# Side-chain changes in a minibinder against a glutaredoxin domain-containing protein

The target is a glutaredoxin domain-containing protein from Methanomicrobiales. Its site comprises a helix bearing charged and nonpolar side chains, with neighboring loops and part of a strand.

Target sequence: MPKGPQLIVYTLEHCPNCELLKGFLKKSGLKYSERDLSSAESLTELRINGVFVNEAPVLQKKDDFFTSADLFPSGKMDEGHLAKLISGD

Starting 66-residue minibinder: GEIDFDEFDDPDAREFLKTLSEAEFEIFRRKYGDELSEEELKRKFYREAYDEFRRLKAEGKLKLLR

Co-folded model of the target and the binder:
Amino acid sequence: MPKGPQLIVYTLEHCPNCELLKGFLKKSGLKYSERDLSSAESLTELRINGVFVNEAPVLQKKDDFFTSADLFPSGKMDEGHLAKLISGD
Amino acid sequence: GEIDFDEFDDPDAREFLKTLSEAEFEIFRRKYGDELSEEELKRKFYREAYDEFRRLKAEGKLKLLR
Repeated sequence: MPKGPQLIVYTLEHCPNCELLKGFLKKSGLKYSERDLSSAESLTELRINGVFVNEAPVLQKKDDFFTSADLFPSGKMDEGHLAKLISGD
Repeated sequence: GEIDFDEFDDPDAREFLKTLSEAEFEIFRRKYGDELSEEELKRKFYREAYDEFRRLKAEGKLKLLR
């Protein structure tokens, strides 16, 4: 089993960008786990990995983390960039 | 002095907890609305963060800490 597609999406309630990201992953046929960003567990794991967050979503690919700023420059999802990151290139 | 870090007897955990920011606490607060006072929420946040840190340490996952 390849290591690259192990994805975790950290989300909040009432988060349109979280739904956009999850929809993109589903359309792409990619499996992901979902975690509650507002839990102390999620915030602790993210900070242990050096990730400073102030909004959802956050996408984790293995040991690489992409914040909302990485995913939605100017408020818009960068699907081309995300596709490259998920592919492991 | 609402958070007494001395109650957390793991030095790595103490240093970690001191790094948590107001932004992370604000995200945590969203889960509870106004059910708890600010002081109660902060105590809850740090206590739960400590517990998770301990679980990750026991599982050998802290090697990613920077």

All structures and binding outcomes here are computed, not measured. Each variant is made from the best design so far and compared with it. Residues belong to the binder unless assigned to the target.

## Phe28Gln and Ala49Asn

The Phe28Gln/Ala49Asn variant is predicted to lose much affinity. Phe28 in helix 2 rests against target Ala40, while Ala49 in helix 3 grazes target Ala40 and Thr44. The variant cannot be placed reliably, perhaps because polar amides disrupt nonpolar packing here.

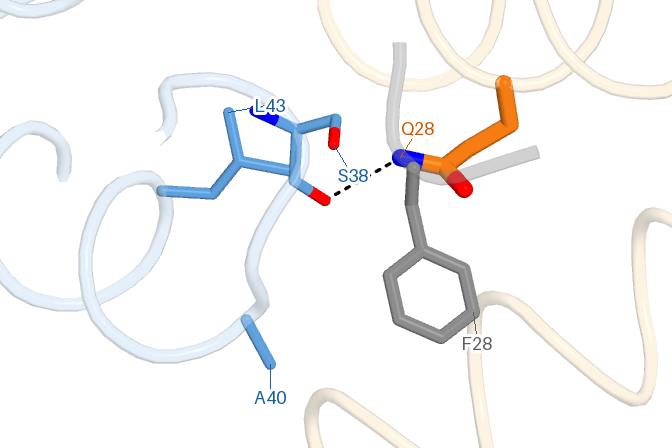
Phe28Gln, with the old side chain gray, the new one orange, and target Ser38, Ala40 and Leu43 blue. Only one of the repeated predictions is pictured each time, with dashes for its possible hydrogen bonds; the text follows the consensus of the predictions, so the two can differ.

## Ala23Tyr and Leu64Phe

Predicted affinity after Ala23Tyr and Leu64Phe is essentially unchanged, and neither is kept. Tyr23 in helix 2 meets target Asn54 more fully than alanine does, while loop residue 64 loses a marginal contact with target Ile48.

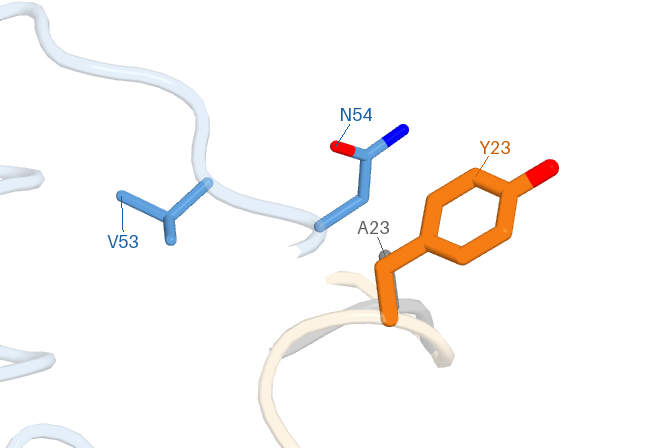
Ala23Tyr beside target Val53 and Asn54.

## Asp9His and Glu52Val

Incorporating Asp9His and Glu52Val is expected to boost affinity, and both are carried forward. Glu52 in helix 3 lies near target Glu41 and Glu45. Valine preserves contact with target Glu41 and Thr44 while probably relieving charge repulsion. Loop residue 9 has no lasting target contact in either form, although neither change is tested alone.

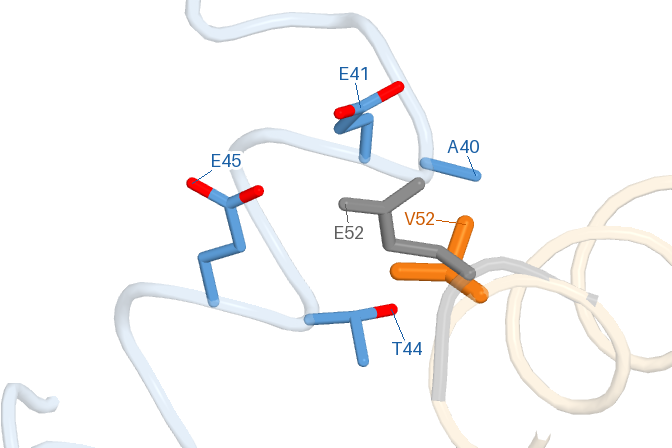
Glu52Val with target Ala40, Glu41, Thr44 and Glu45.

## Arg30Lys, Phe53Tyr and Arg55Leu

Set against the best design so far, the Arg30Lys/Phe53Tyr/Arg55Leu variant shows far inferior modeled binding. Arg30 in helix 2 contacts target Leu12 and hydrogen-bonds to the backbone of target Glu13. In helix 3, Phe53 meets target Ile48 and Arg55 forms a salt bridge with target Glu41. The replacements sustain none of these interactions.

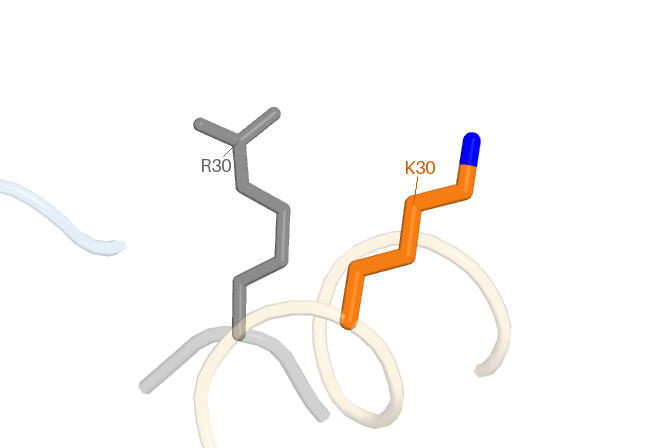
Arg30Lys, with the old binder superimposed on the new pose.

## Phe16Tyr and Leu20Asp

The Phe16Tyr/Leu20Asp variant is predicted to lose considerable affinity. Phe16 in helix 1 spans target Thr44, Arg47 and Ile48; tyrosine relinquishes the isoleucine, which Leu56 picks up. Loop residue 20 trades packing against target Arg47 for a backbone hydrogen bond. Burying the added polar groups may be costly.

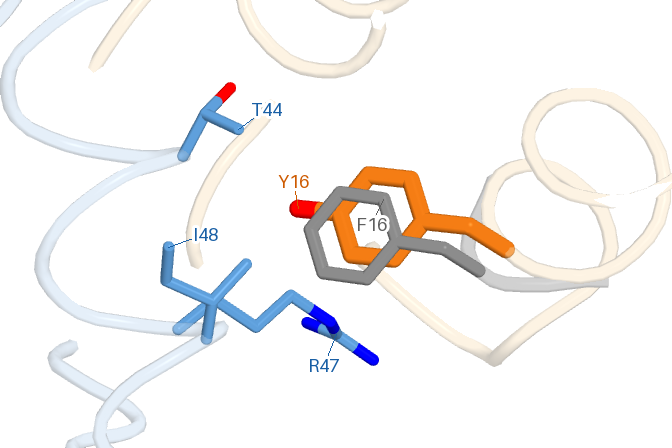
Phe16Tyr with target Thr44, Arg47 and Ile48.

## Leu20Gly, Ile27Val and Leu56Val

Computed affinity after Leu20Gly, Ile27Val and Leu56Val is sharply reduced. Ile27 in helix 2 nestles among target Leu12, Leu37, Ser38, Leu43, Val53 and Asn54; the shorter valine misses target Leu12 and Val53. Gly20 only skims target Arg47, which also loses a hydrogen bond from Thr19. Gains elsewhere, including Val56 against target Ile48, apparently cannot compensate.

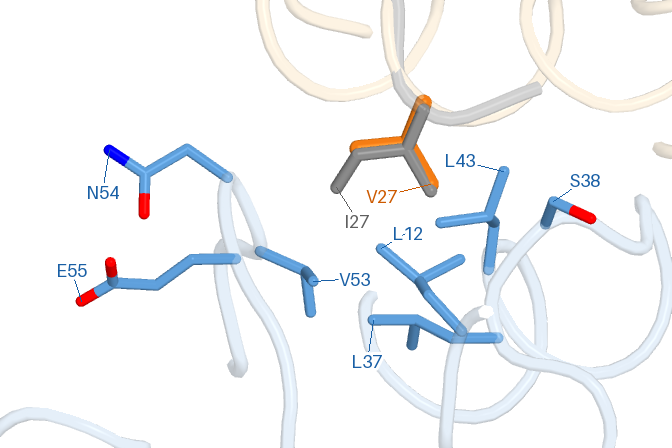
Ile27Val among target Leu12, Leu37, Ser38, Leu43, Val53 and Asn54.

## Arg30Ser and Ala49Val

Incorporating Arg30Ser and Ala49Val is predicted to raise affinity, and both are retained. Serine largely gives up arginine's contacts, and Val49, like alanine, only brushes target Ala40 and Thr44. The benefit may be indirect: Lys31 exchanges its salt bridge with target Asp36 for a hydrogen bond to the backbone of target Ser38, Val52 reaches target Ala40, and Leu56 engages target Ile48. Leu20 and Glu24 lose some packing.

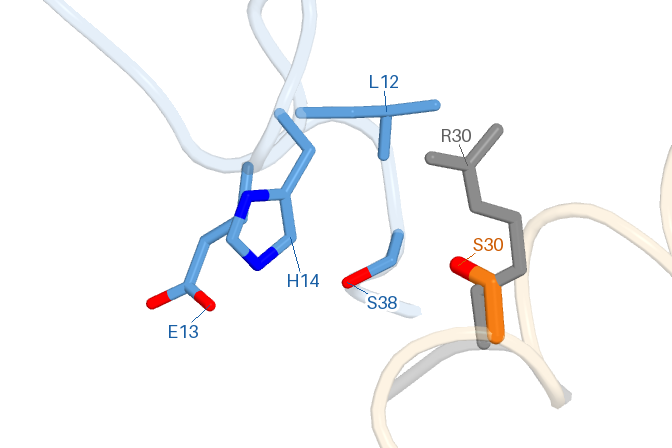
Arg30Ser with target Leu12, Glu13, His14 and Ser38.

## Phe28Leu and Arg55Tyr

Compared with the best design so far, the Phe28Leu/Arg55Tyr variant has far inferior predicted binding. Leu28 loses phenylalanine's light contacts with target Ala40 and Leu43, and neutral Tyr55 cannot maintain the salt bridge to target Glu41. Lys31 returns to target Asp36, and Leu56 loosens from target Ile48.

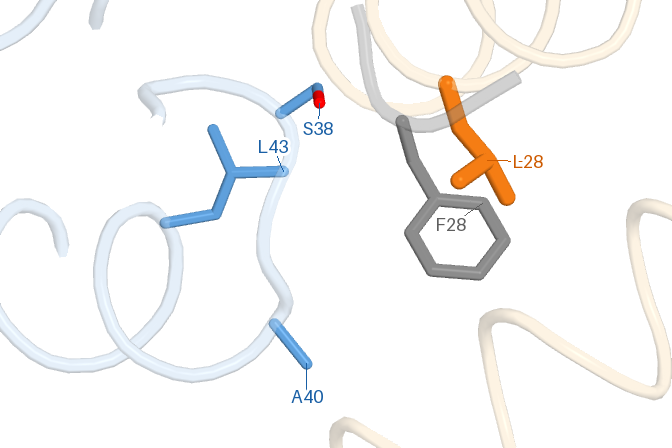
Phe28Leu near target Ser38, Ala40 and Leu43.

## Phe16Trp and Thr19Trp

The Phe16Trp/Thr19Trp variant is expected to lose much affinity. In helix 1, Trp16 no longer covers target Thr44, and Trp19 keeps the backbone hydrogen bond to target Arg47 but lacks threonine's side-chain bond. Ile27 also loses contact with target Leu43, suggesting that the bulky rings disturb the fit.

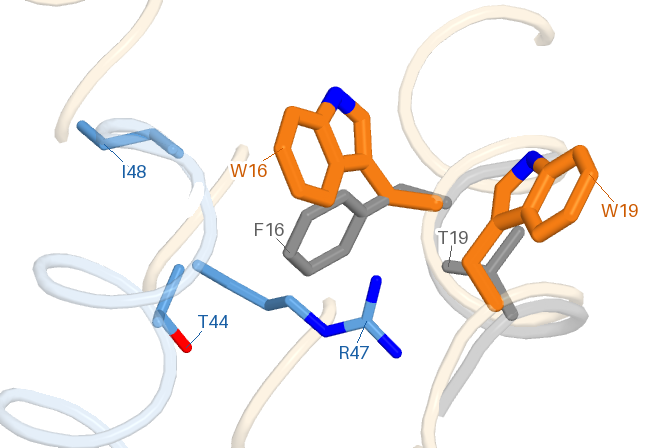
Phe16Trp and Thr19Trp with target Thr44, Arg47 and Ile48.

## Lys31Asn, Glu48Ile and Leu56Asn

Modeled affinity after Lys31Asn, Glu48Ile and Leu56Asn is greatly reduced. Asn31 in helix 2 seems too short to preserve lysine's hydrogen bond to target Ser38. In helix 3, the new isoleucine contacts target Ala40 as Val52 leaves it, while Asn56 places a polar amide against nonpolar target Ile48.

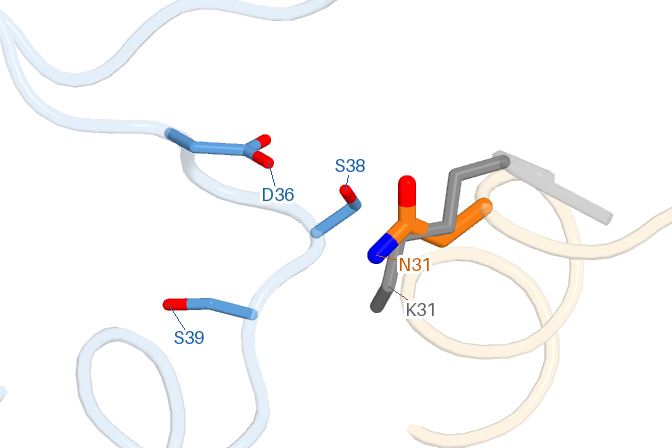
Lys31Asn with target Asp36, Ser38 and Ser39.

## Val52Ile and Leu64Gly

Incorporating Val52Ile and Leu64Gly is not expected to alter affinity appreciably, and neither is adopted. Isoleucine covers target Ala40, Glu41 and Thr44 as valine does, consistent with their similar branched shapes. Gly64 comes only marginally within reach of target Ile48.

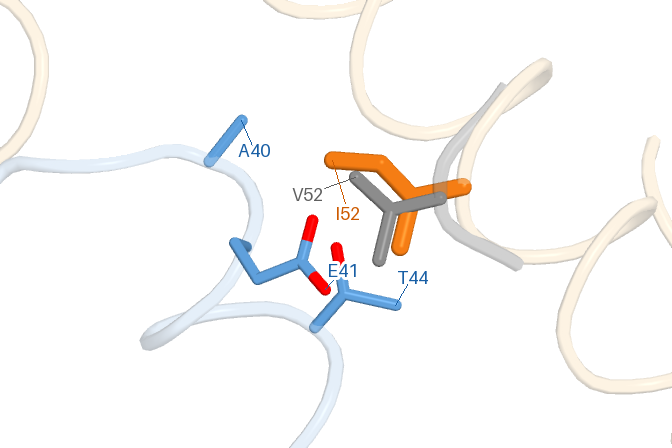
Val52Ile against target Ala40, Glu41 and Thr44.

## Thr19Ser and Leu56Lys

The Thr19Ser/Leu56Lys variant is nearly indistinguishable from the best design so far in predicted binding and is not kept. Serine preserves threonine's hydrogen bonding to target Arg47. Lys56 stays against target Ile48 and adds salt bridges to target Glu41 and Glu45, whose benefit may be offset by the cost of shedding water.

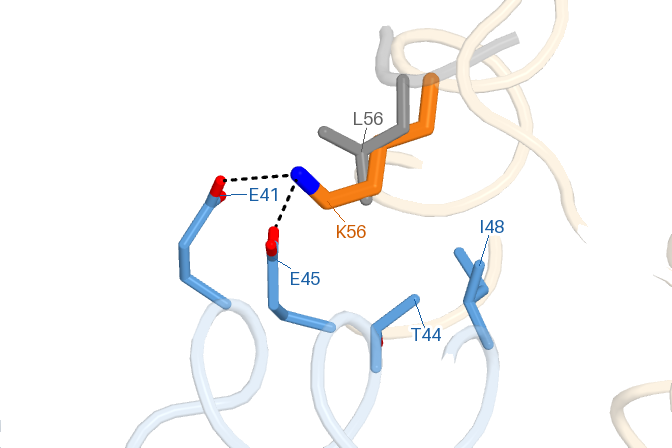
Leu56Lys with target Glu41, Thr44, Glu45 and Ile48.

## Thr19Ser and Arg55Lys

The Thr19Ser/Arg55Lys variant is predicted to keep about the same affinity and is set aside. Ser19 again bonds to target Arg47. Lys55 retains the positive charge but not the salt bridge to target Glu41, suggesting that this pairing is dispensable.

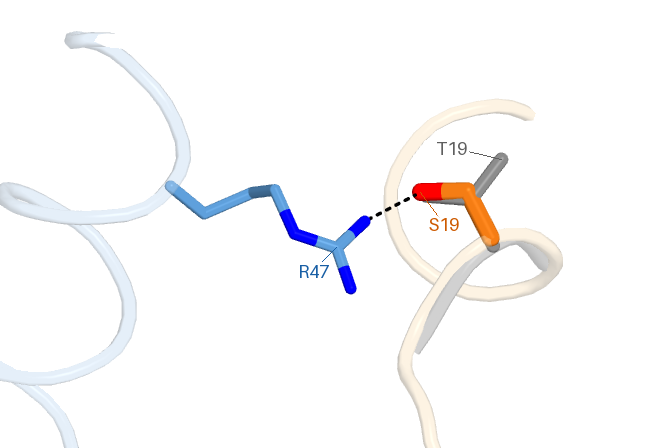
Thr19Ser beside target Arg47.

## Glu2Pro, Leu62Val and Leu64His

Predicted affinity after Glu2Pro, Leu62Val and Leu64His is improved, and all three loop changes are carried forward. Val62 contacts target Ile48 as leucine does, while positions 2 and 64 lack persistent target contacts before and after. The contacts do not explain this gain.

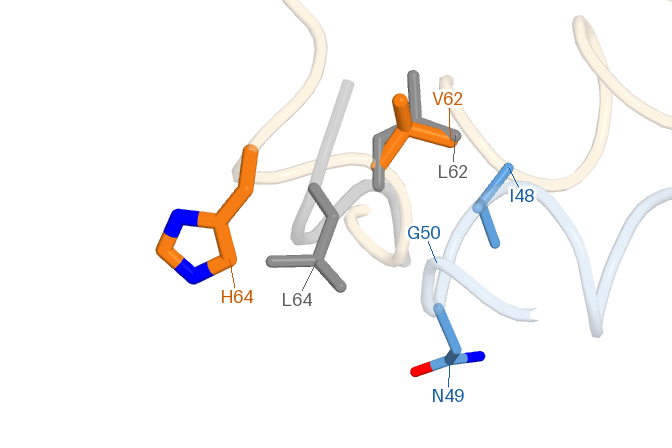
Leu62Val and Leu64His with target Ile48, Asn49 and Gly50.

## Glu24Leu and Phe28Asn

Incorporating Glu24Leu and Phe28Asn is expected to reduce affinity severely. Glu24 in helix 2 forms a salt bridge with target Arg47; leucine instead lies against target Ser38, Ala40 and Leu43. Asn28 bonds to the backbone of target Ser38, but Thr19 loses its hydrogen bonds to target Arg47. Disengaging this arginine plausibly outweighs the new contacts.

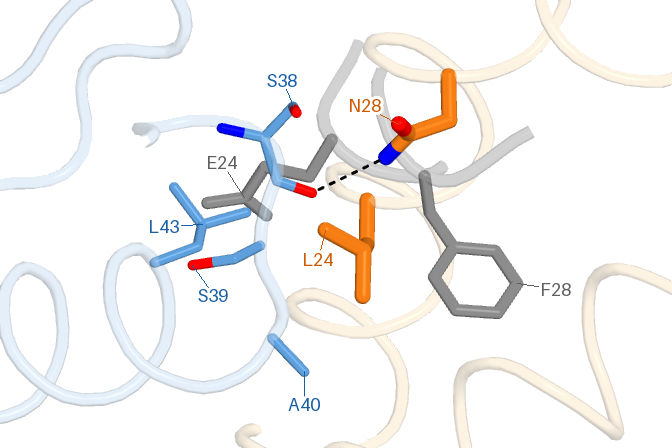
Glu24Leu and Phe28Asn near target Ser38, Ala40 and Leu43, with the old binder superimposed on the new pose.

## Leu20Phe and Ala23Ser

Set against the best design so far, the Leu20Phe/Ala23Ser variant shows inferior computed binding. Where Leu20 only grazes target Arg47, phenylalanine engages both it and target Leu43, and Ser23 adds a hydrogen bond to the backbone of target Val53. However, Ile27, Leu56 and Val62 lose contact with target Leu43, Glu45 and Ile48, respectively, suggesting an unfavorable shift in the fit.

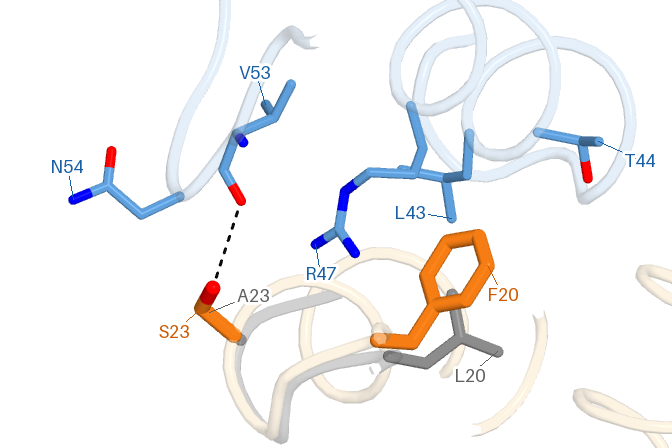
Leu20Phe and Ala23Ser with target Leu43, Arg47, Val53 and Asn54.

## Leu20Lys and Arg55Glu

The Leu20Lys/Arg55Glu variant is predicted to suffer a large loss of affinity. No dependable bound arrangement emerges. Repulsion is a plausible cause, since the earlier pose would put Lys20 near target Arg47 and Glu55 near target Glu41.

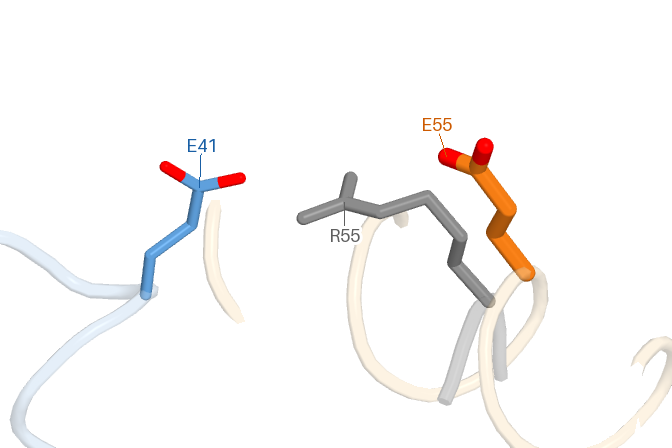
Arg55Glu near target Glu41, with the variant superimposed on the earlier design's pose.

## Phe16Tyr and Lys31Asn

Modeled affinity after Phe16Tyr and Lys31Asn is reduced. Tyr16 preserves phenylalanine's contacts with target Thr44 and Arg47, whereas Asn31 again loses the hydrogen bond to target Ser38. That loss is a likely contributor, though a cost from the tyrosine hydroxyl cannot be excluded.

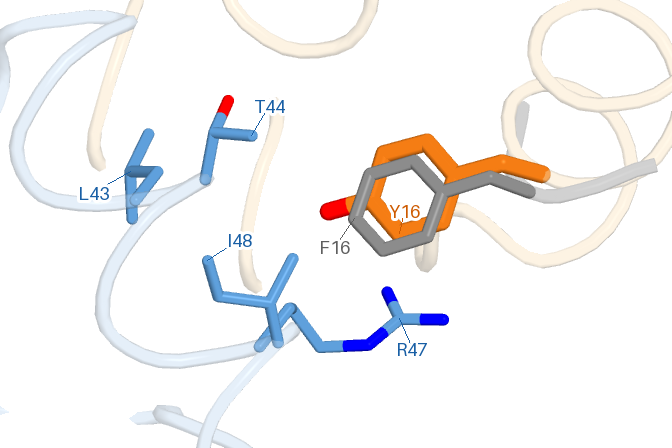
Phe16Tyr with target Leu43, Thr44, Arg47 and Ile48.

## Final design and the target's preferences

The best design overall combines Glu2Pro, Asp9His, Arg30Ser, Ala49Val, Glu52Val, Leu62Val and Leu64His. Its predicted binding is far better than that of the starting design, and its interface is modeled with confidence.

Final sequence: GPIDFDEFHDPDAREFLKTLSEAEFEIFRSKYGDELSEEELKRKFYREVYDVFRRLKAEGKVKHLR

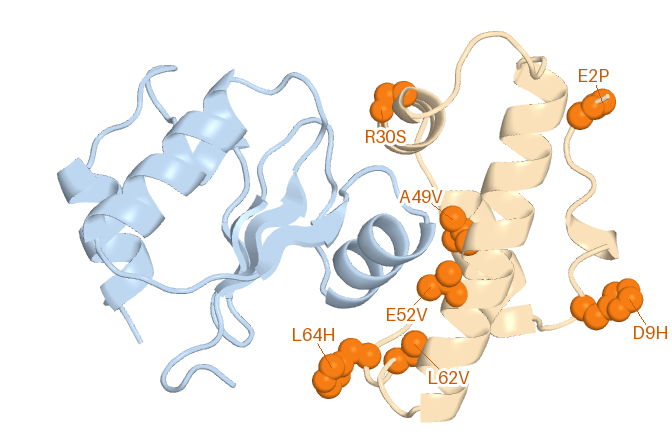
The final complex, with the target pale blue, the binder pale orange and side chains that differ from the start as orange spheres.

The predictions favor surrounding target Arg47 with phenylalanine at binder position 16, a small hydroxyl side chain at 19 and glutamate at 24. They also favor isoleucine at 27, between the target's helix and loops, and lysine at 31, reaching the backbone of target Ser38. Near target Glu41 and Glu45, they prefer valine or isoleucine at 52 and a positive charge at 55. Leucine or lysine at 56 and valine at 62 cover target Ile48.

Because changes come in groups, these individual preferences remain inferences. The predictions argue against acidic residues at 52 or 55, tryptophans at 16 and 19, shorter side chains at 27 or 31, and replacing Leu20 or Phe28 despite their light contacts. Added hydrogen bonds or salt bridges do not by themselves ensure better predicted binding.